The target is an Arm DNA-binding domain-containing protein from Bacteroidales, possibly just one domain of it. The site spans a set of strands, an adjoining loop and nearby helices, and it mixes exposed hydrophobic side chains with many basic ones.

Target sequence: MATFKAIVLKTEKHLKQDGTTNIKIRIYHNGSTQYIATKHYIEPNLLLNSGNITETAPFAEKLNFDLTNTIQEFRSVVIGLGTKRLSLMSCIEVKDHISAAMEPEYEFIDFVNYSQKIIEKTKKRENI

The starting design, a 79-residue minibinder: GESEEEFEERIKRELRKVGAPESVVDALDPNLSLEAAREAFRKYKLSKKRKREILKILREFVGDEFDEDLEDIIGEINQ

Predicted complex (target, then binder):
Amino acid sequence: MATFKAIVLKTEKHLKQDGTTNIKIRIYHNGSTQYIATKHYIEPNLLLNSGNITETAPFAEKLNFDLTNTIQEFRSVVIGLGTKRLSLMSCIEVKDHISAAMEPEYEFIDFVNYSQKIIEKTKKRENI
Amino acid sequence: GESEEEFEERIKRELRKVGAPESVVDALDPNLSLEAAREAFRKYKLSKKRKREILKILREFVGDEFDEDLEDIIGEINQ
Repeated sequence: MATFKAIVLKTEKHLKQDGTTNIKIRIYHNGSTQYIATKHYIEPNLLLNSGNITETAPFAEKLNFDLTNTIQEFRSVVIGLGTKRLSLMSCIEVKDHISAAMEPEYEFIDFVNYSQKIIEKTKKRENI
Repeated sequence: GESEEEFEERIKRELRKVGAPESVVDALDPNLSLEAAREAFRKYKLSKKRKREILKILREFVGDEFDEDLEDIIGEINQ
């Protein structure tokens, strides 16, 4: 089974000028490591080795909740693949599958926008 | 599949197999491993082949966010 953990990378290239870094989800699978970026940034020392944000950090409870939910979503996607298929996949294939699964809301929004665009063209209506 | 602890222990065993200094084995962490390797490469007279074997193992552990750092270290070995 693929495993997931919140991590921060602390090298100079990973730090913003304000000293914060992106919180990533590290994926272990079939002998290698991959990363998926979250939208969250934090001062690096506030993320513990456990993958939990220290209780003294600003917004710790909400951030821990959001990270837990993200990891659970990734686990749900991987469980949906099934054990047999998962065992044959590389870590990068798992990362790519999870990334694709996390975008379905864009596909719905794009369909609605596309449909509206087609309707407008058919009516030959001028936009200002 | 491997737990995080099982993965780490396997990487440590592989490092020991190729003769990595214990300072590299003990510092196994995505944020520390490559600097520990640089320090060990400066401190000990390791062959270029052994250095490359150590970096190959560390690449699997640290992952794709460190590919540039790994290429820098490989360049240092070749000097």

At the outset, binder Glu4 and Phe7 lie against target Tyr28, while binder Asn31 hydrogen-bonds to the backbone of target Val8 and Lys10. The binder's Phe61 and Val62 make backbone hydrogen bonds to the target's strands, and its Glu65, Phe66 and Asp69 gather around target Leu9, Lys13 and His14. All structures and binding effects here come from prediction, and none has been measured. Each mutant is compared with the parent, meaning the best design so far.

Carrying E4T+E68D, the binder is predicted to bind more weakly than the parent. Glu4, in the binder's first helix, has a salt bridge to target Lys5 and both hydrogen-bonds to and rests against target Tyr28. The shorter, neutral threonine gives all that up and only grazes target Thr3. Binder residue 68 skims target Lys13 as either acid, so position 4 is the likelier culprit, though salt bridges to target Lys24 and Lys95 also go.

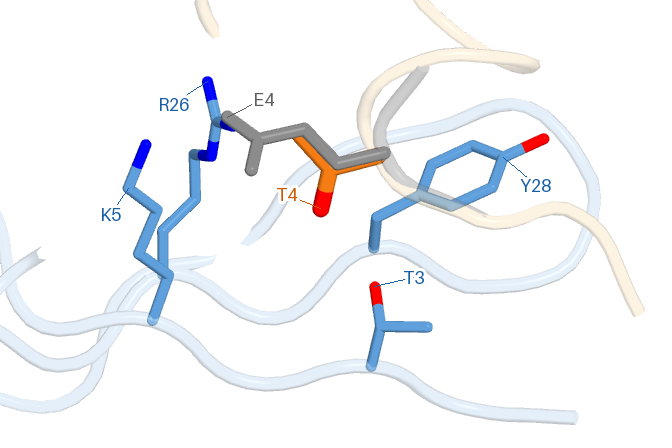
E4T beside target Lys5 and Tyr28, with the old side chain in gray, the new one in orange and target residues in blue. Each close-up shows one of several predicted models, with close polar atoms joined by dashes; the description keeps to bonds found in a majority of the models.

With F7L+E65R, predicted affinity falls sharply, and the mutant cannot be placed reliably. In the parent, binder Phe7 covers target Tyr28, Gly31 and Ser32, and the binder's loop residue Glu65 pairs with target Lys24 and hydrogen-bonds to Lys13 and His14. Arginine would bring positive charge into that basic patch, while leucine removes a ring. Either could be costly.

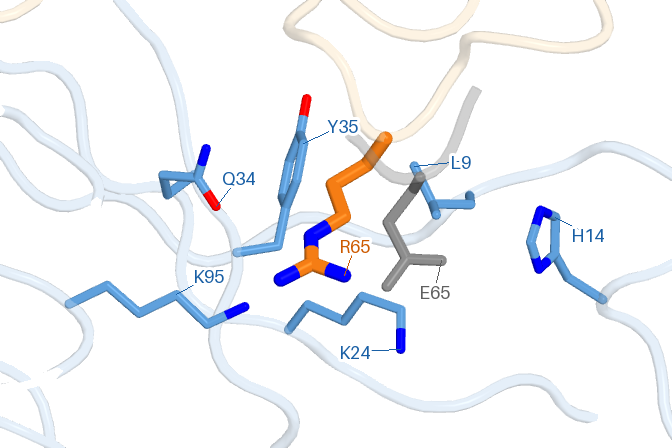
E65R with target Leu9, His14, Lys24 and Tyr35.

Introduced into the parent, E2L+E4L is a large setback for predicted binding, leaving no trustworthy model of the complex. Binder Glu2 hardly reaches the target, but Leu4 cannot reproduce the polar bonds that binder Glu4 makes to target Lys5 and Tyr28. Greasiness alone seems a poor substitute.

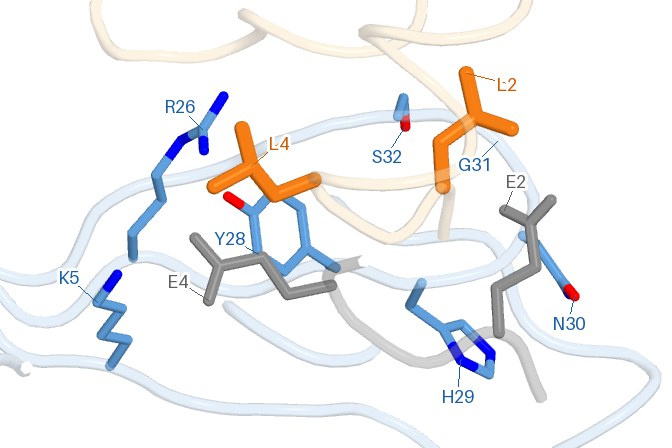
E2L+E4L laid onto the parent's pose, near target Lys5, Arg26 and Tyr28.

The E4F+D64E mutant forms a stronger predicted interaction than the parent. Binder Phe4 also forgoes those polar bonds, but it settles against target Arg26 and Tyr28, a guanidinium and a ring that both suit an aromatic partner. Binder Glu2 now supplies a hydrogen bond to target Tyr28. In the binder's loop, residue 64 trades target Gln34 and a salt bridge with Lys95 for contact with Ile92. The credit cannot be divided, and both swaps go into the new parent.

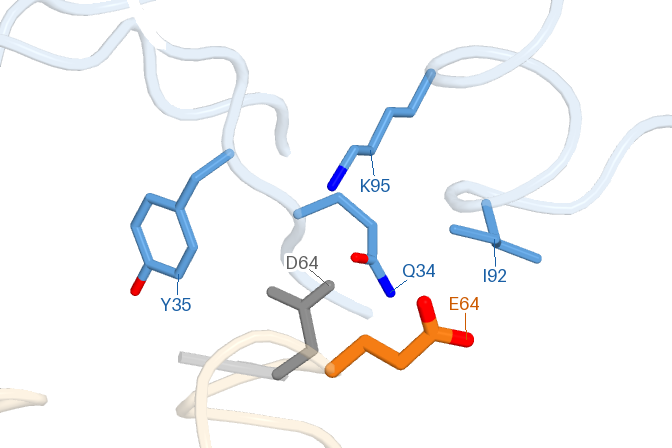
D64E with target Gln34, Ile92 and Lys95.

Next is S3A+F61H, for which expected affinity is far worse and no dependable pose emerges. Binder Ser3 only brushes target Tyr28. Phe61, in the binder's fourth helix, bonds to target Thr33 through its backbone, which histidine could equally do, so the contacts do not explain the loss.

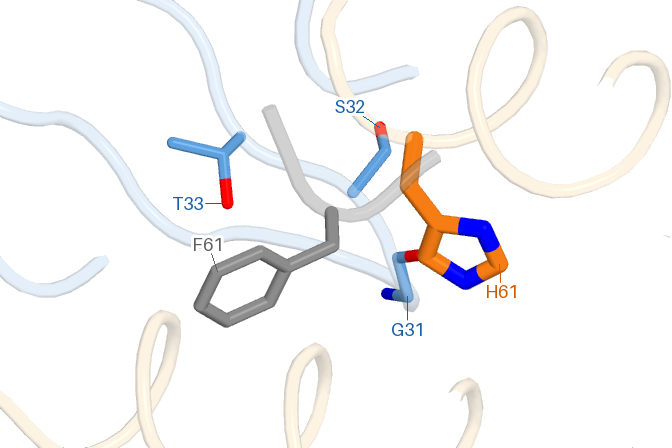
F61H laid onto the parent's pose, beside target Gly31, Ser32 and Thr33.

F4M+F66R is a major setback for modelled binding, and the binder's position becomes uncertain. Two binder rings go at once: Phe4 from target Arg26 and Tyr28, and Phe66 from target Leu9 and His14. Methionine lacks a flat face, and arginine is an unlikely partner for a leucine flanked by lysines. Both may contribute.

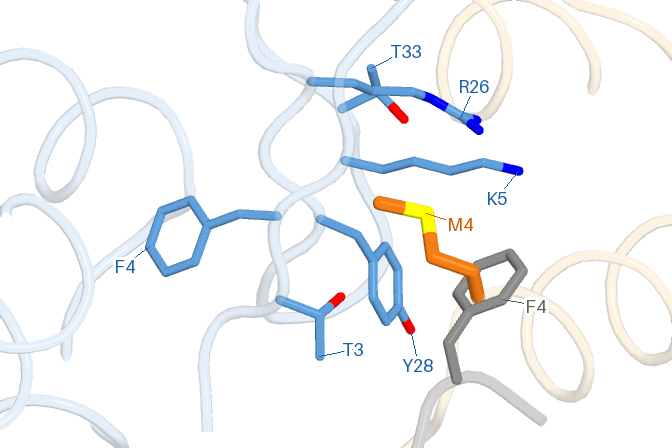
F4M with target Arg26, Tyr28 and Thr33.

Carrying R10T+F66W, the binder is predicted to interact much more weakly, again without a settled pose. Arg10, in its first helix, is only marginally in contact with target Tyr28 and Gly31. Tryptophan keeps binder position 66 aromatic but may be too bulky beside target Leu9 and His14, although an effect of Thr10 on the binder's helix cannot be excluded.

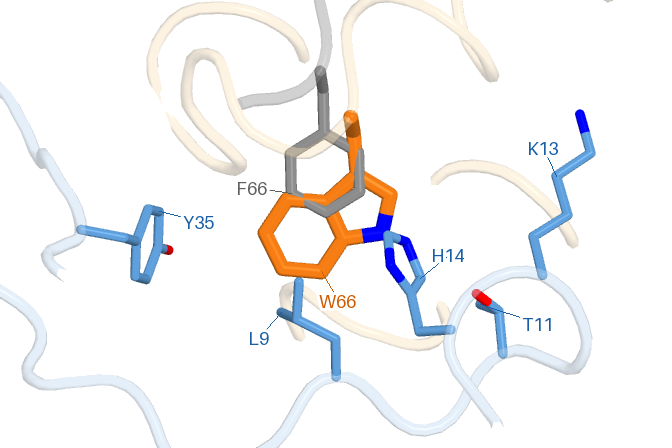
F66W with target Leu9, Thr11, Lys13 and His14.

For E60T+E65S, computed affinity drops steeply and the docking is unreliable. Binder Glu60 makes a main-chain hydrogen bond with target Thr33, which threonine could in principle keep. Binder Glu65 lies along target Leu9, His14 and Tyr35 and hydrogen-bonds to the histidine. Serine is probably too short to do the same.

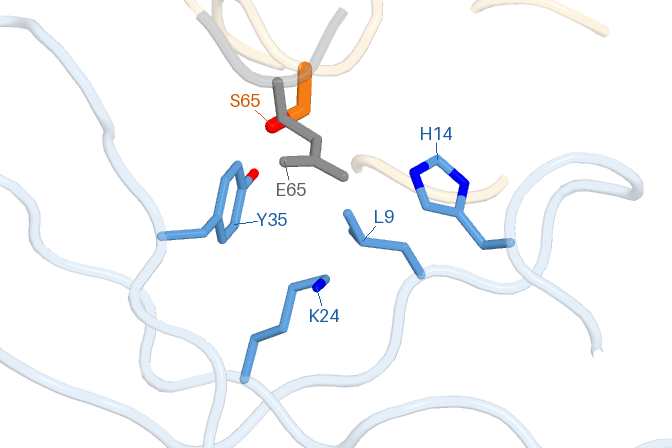
E65S with target Leu9, His14, Lys24 and Tyr35.

Putting E65R+F66M into the parent severely weakens predicted binding, and no convincing complex forms. These neighbouring binder residues both normally contact target Leu9 and His14. Arg65 has now appeared in two heavy losses with different partners, which casts suspicion on the charge reversal and says little about methionine.

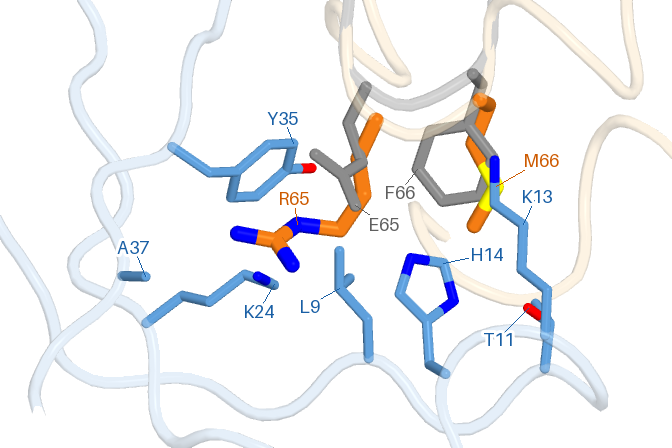
E65R+F66M laid onto the parent's pose, among target Leu9, Lys13, His14, Lys24 and Tyr35.

With F4R+N31L, the expected interaction is far weaker than the parent's, and its geometry is unresolved. Arginine at binder position 4 would face target Arg26, like charge against like. Meanwhile the amide of binder Asn31, well suited to bonding with the exposed backbone of target Val8 and Lys10, gives way to a side chain that cannot hydrogen-bond.

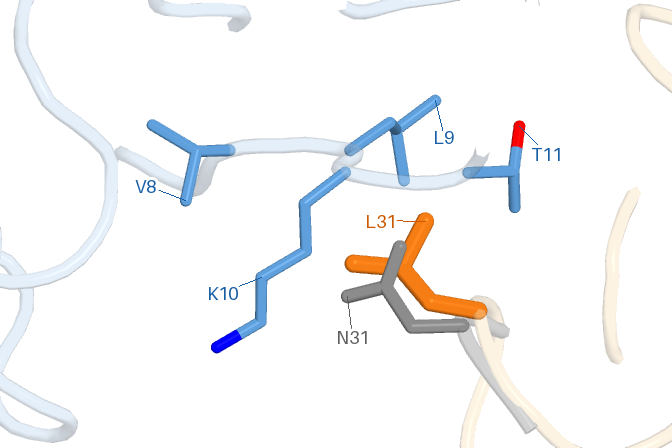
N31L laid onto the parent's pose, beside target Val8, Leu9, Lys10 and Thr11.

Then comes E68D+I74E, and predicted affinity improves. Both swaps lie in the binder's fifth helix. Residue 68 goes from no persistent contact to a light touch on target Ile118 and Lys121, and residue 74 stays clear of the target. The gains are at binder Glu65, which picks up salt bridges to target Lys24 and Lys117, while hydrogen bonds to target Val8 and Tyr35 are lost. Extra negative charge may suit this basic surface, but that is an inference, and E68D was also part of an earlier loss. This mutant becomes the parent.

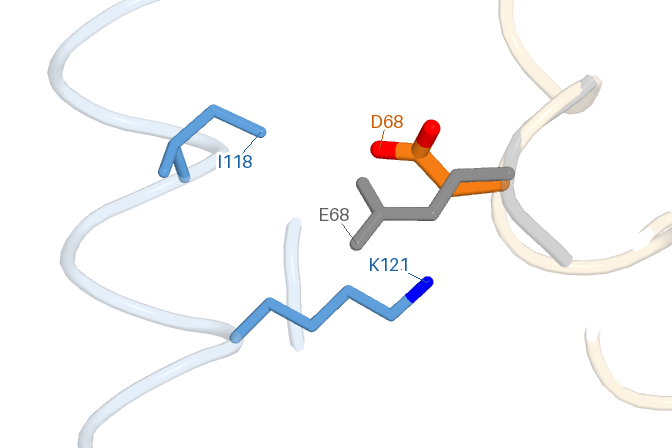
E68D near target Ile118 and Lys121, with the old binder laid onto the new pose.

Introduced here, E2D+F66M is a setback for predicted binding. Binder Asp2 keeps the hydrogen bond to target Tyr28 and leans on its ring. Binder Met66 retains target Leu9 but exchanges His14 for Thr11. Binder Glu65 also loses its hydrogen bonds to target Lys13 and His14, and binder Pro30 leaves target Leu9. That loosening may outweigh the recovered bonds to target Val8 and Tyr35.

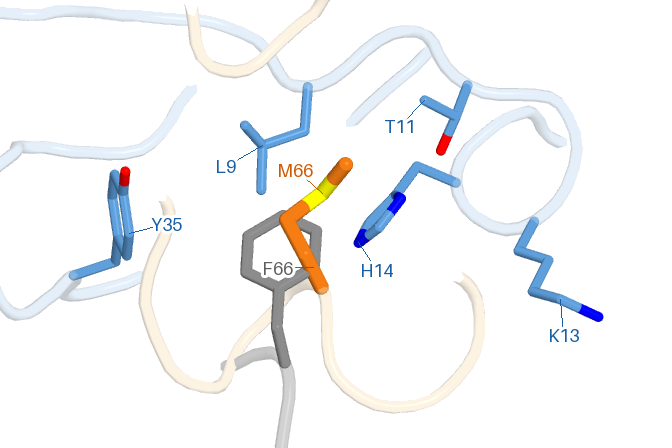
F66M with target Leu9, Thr11 and His14.

Bearing E60R+D69Q, the binder makes a weaker modelled interaction than the parent. Its Arg60 preserves the main-chain bond to target Thr33. Its Asp69, however, has salt bridges to target Lys13 and Lys121, and the neutral glutamine makes neither, merely brushing Thr11. Bridges from binder Glu65 to target Lys117 and binder Asp72 to target Lys121 vanish too. Both swaps make the binder less negative, which plausibly hurts among so many lysines.

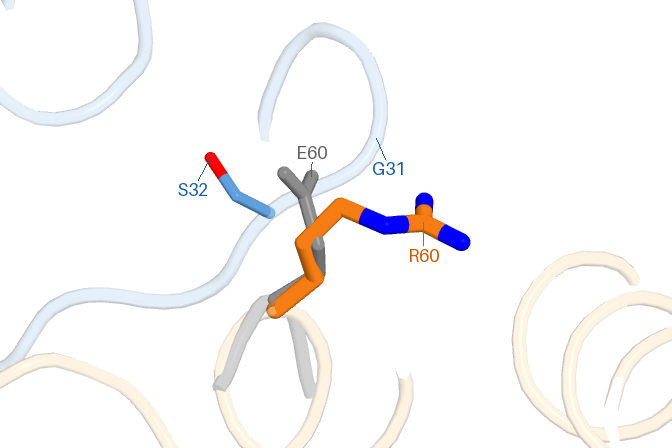
E60R beside target Gly31 and Ser32.

After F61L+E64D, expected affinity is much lower, with no pose worth interpreting. Binder Glu64 has only glancing contacts in this parent, including target Ile92 and Lys95, and aspartate was compatible with a defined complex at the start. Suspicion therefore falls on binder Phe61, whose ring might support the binder's own fold, though its backbone bond to target Thr33 offers no explanation.

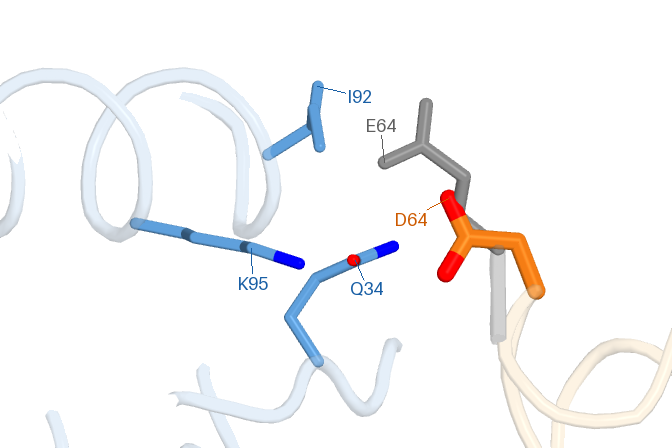
E64D with target Gln34, Ile92 and Lys95.

E2N+D72E deals a large blow to predicted binding, and the complex is no longer well defined. In the parent, binder Glu2 hydrogen-bonds to target Tyr28, and binder Asp72 forms salt bridges with target Lys121 and Arg125. One swap removes a charge and the other lengthens an acid. The contacts do not account for so large an effect from such mild changes.

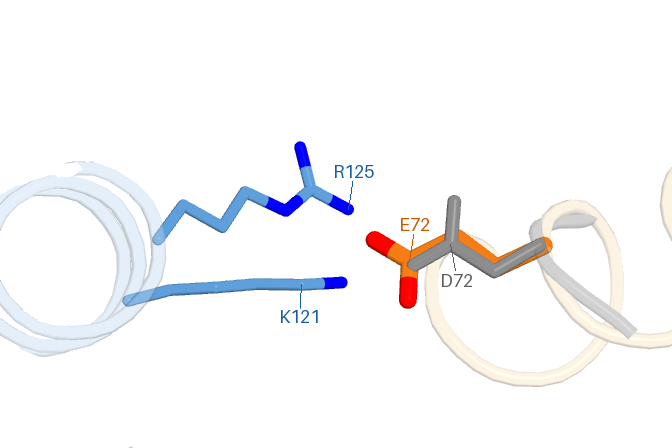
D72E laid onto the parent's pose, near target Lys121 and Arg125.

Carrying F7Y+F61L, the binder is expected to hold the target far less well, although this time it has a pose to inspect. Its Tyr7 stays on target Tyr28 and Gly31 but loses Ser32. Its Leu61 keeps the backbone bond to target Thr33 and adds one to Arg26. Farther off, binder Pro30 moves from target Leu9 to Ile7 and Arg26, and salt bridges to target Lys24 and Lys121 break. The binder seems to sit differently, and every replacement of its Phe61 has now accompanied a large loss.

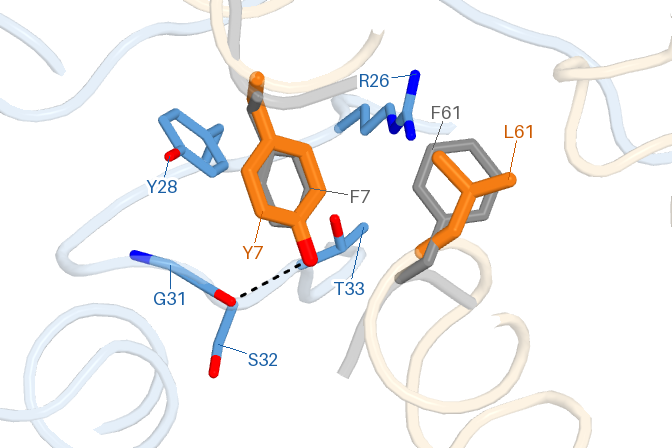
F7Y+F61L with target Arg26, Tyr28, Gly31, Ser32 and Thr33.

With P30V+F66M, predicted affinity rises. Binder Val30 contacts target Leu9, as the proline did, and binder Met66 again touches target Leu9 and Thr11 in place of Leu9 and His14. Binder Asn31 regains its bond to target Val8, and binder Asp68 comes against target Lys13. Binder Glu65 now reaches target His14 through a backbone bond, losing its earlier bonds to Lys13, His14 and Lys24. Since Met66 fared worse alongside Pro30, valine may help the binder's loop fit around the leucine. Both swaps are carried forward.

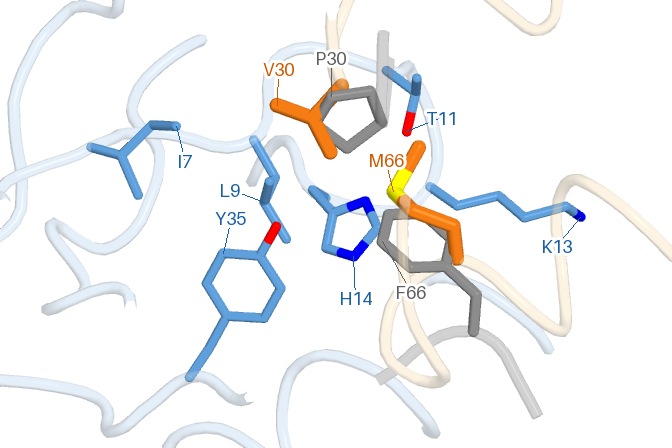
P30V+F66M with target Ile7, Leu9, Thr11 and His14.

Introduced into this parent, V30P+E71Q is a large setback for computed binding. The restored binder proline only skims target Ile7, Leu9 and Tyr35, where valine sat firmly on Leu9, and a regained salt bridge from binder Glu65 to target Lys24 does not compensate. Binder residue 71 has no lasting target contact in either form. This supports valine as the partner for Met66, though the lost negative charge could matter too.

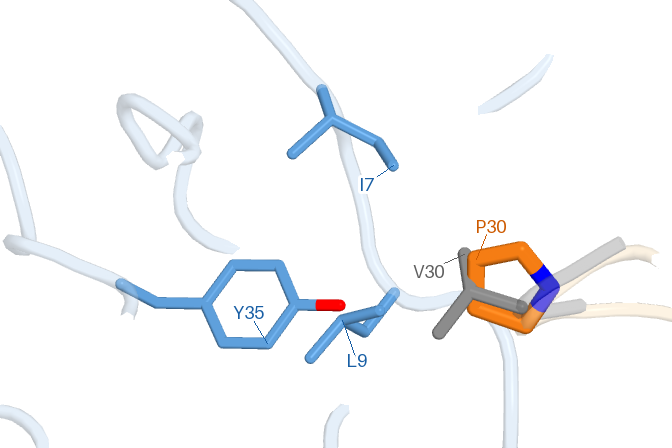
V30P with target Ile7, Leu9 and Tyr35.

The best design overall is thus the P30V+F66M mutant, which differs from the start by E4F+P30V+D64E+F66M+E68D+I74E. It is predicted to bind far better than the starting design, with a confidently modelled interface.

Its sequence: GESFEEFEERIKRELRKVGAPESVVDALDVNLSLEAAREAFRKYKLSKKRKREILKILREFVGEEMDDDLEDIEGEINQ

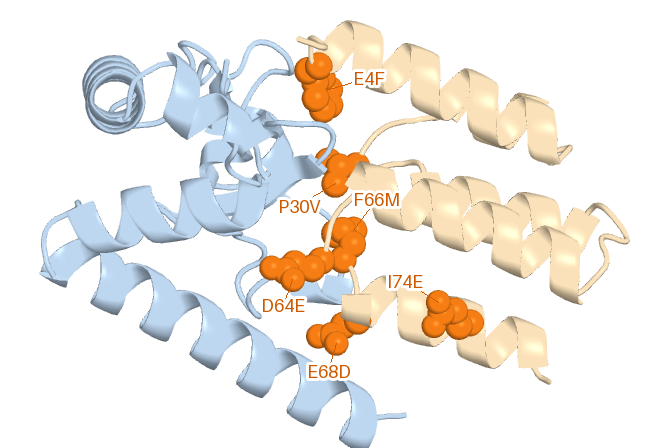
The whole final complex, with the target in pale blue, the binder in pale orange and the side chains that differ from the start as orange spheres.

For this target, the predictions favor nonpolar contacts in two places, backed by backbone hydrogen bonds and acidic side chains. Around target Arg26, Tyr28 and Gly31, they favor phenylalanines at binder positions 4 and 7, with Glu2 bonding to the tyrosine. Around target Leu9, they favor medium-sized hydrophobic residues, binder Val30 together with Met66, and Asn31 to bond with the backbone of target Val8 and Lys10. Binder residues 61 and 62 supply backbone bonds to target Thr33 and Tyr35, and Phe61 is best retained even though its ring's role is unexplained.

The basic side of the site calls for acids. Binder Glu65 lies along target Leu9 and Tyr35 and pairs with Lys117, binder Asp68 and Asp72 pair with target Lys121 and Lys13 respectively, and binder Asp69 hydrogen-bonds to target Thr11. The predictions argue against arginine at binder positions 4, 65 and 66, shortening residue 65, neutralizing residue 69, leucine at 31, tryptophan at 66, and proline at 30 alongside Met66. Because every swap came with a partner, these preferences are inferred from pairs, and the recurring ones deserve the most weight.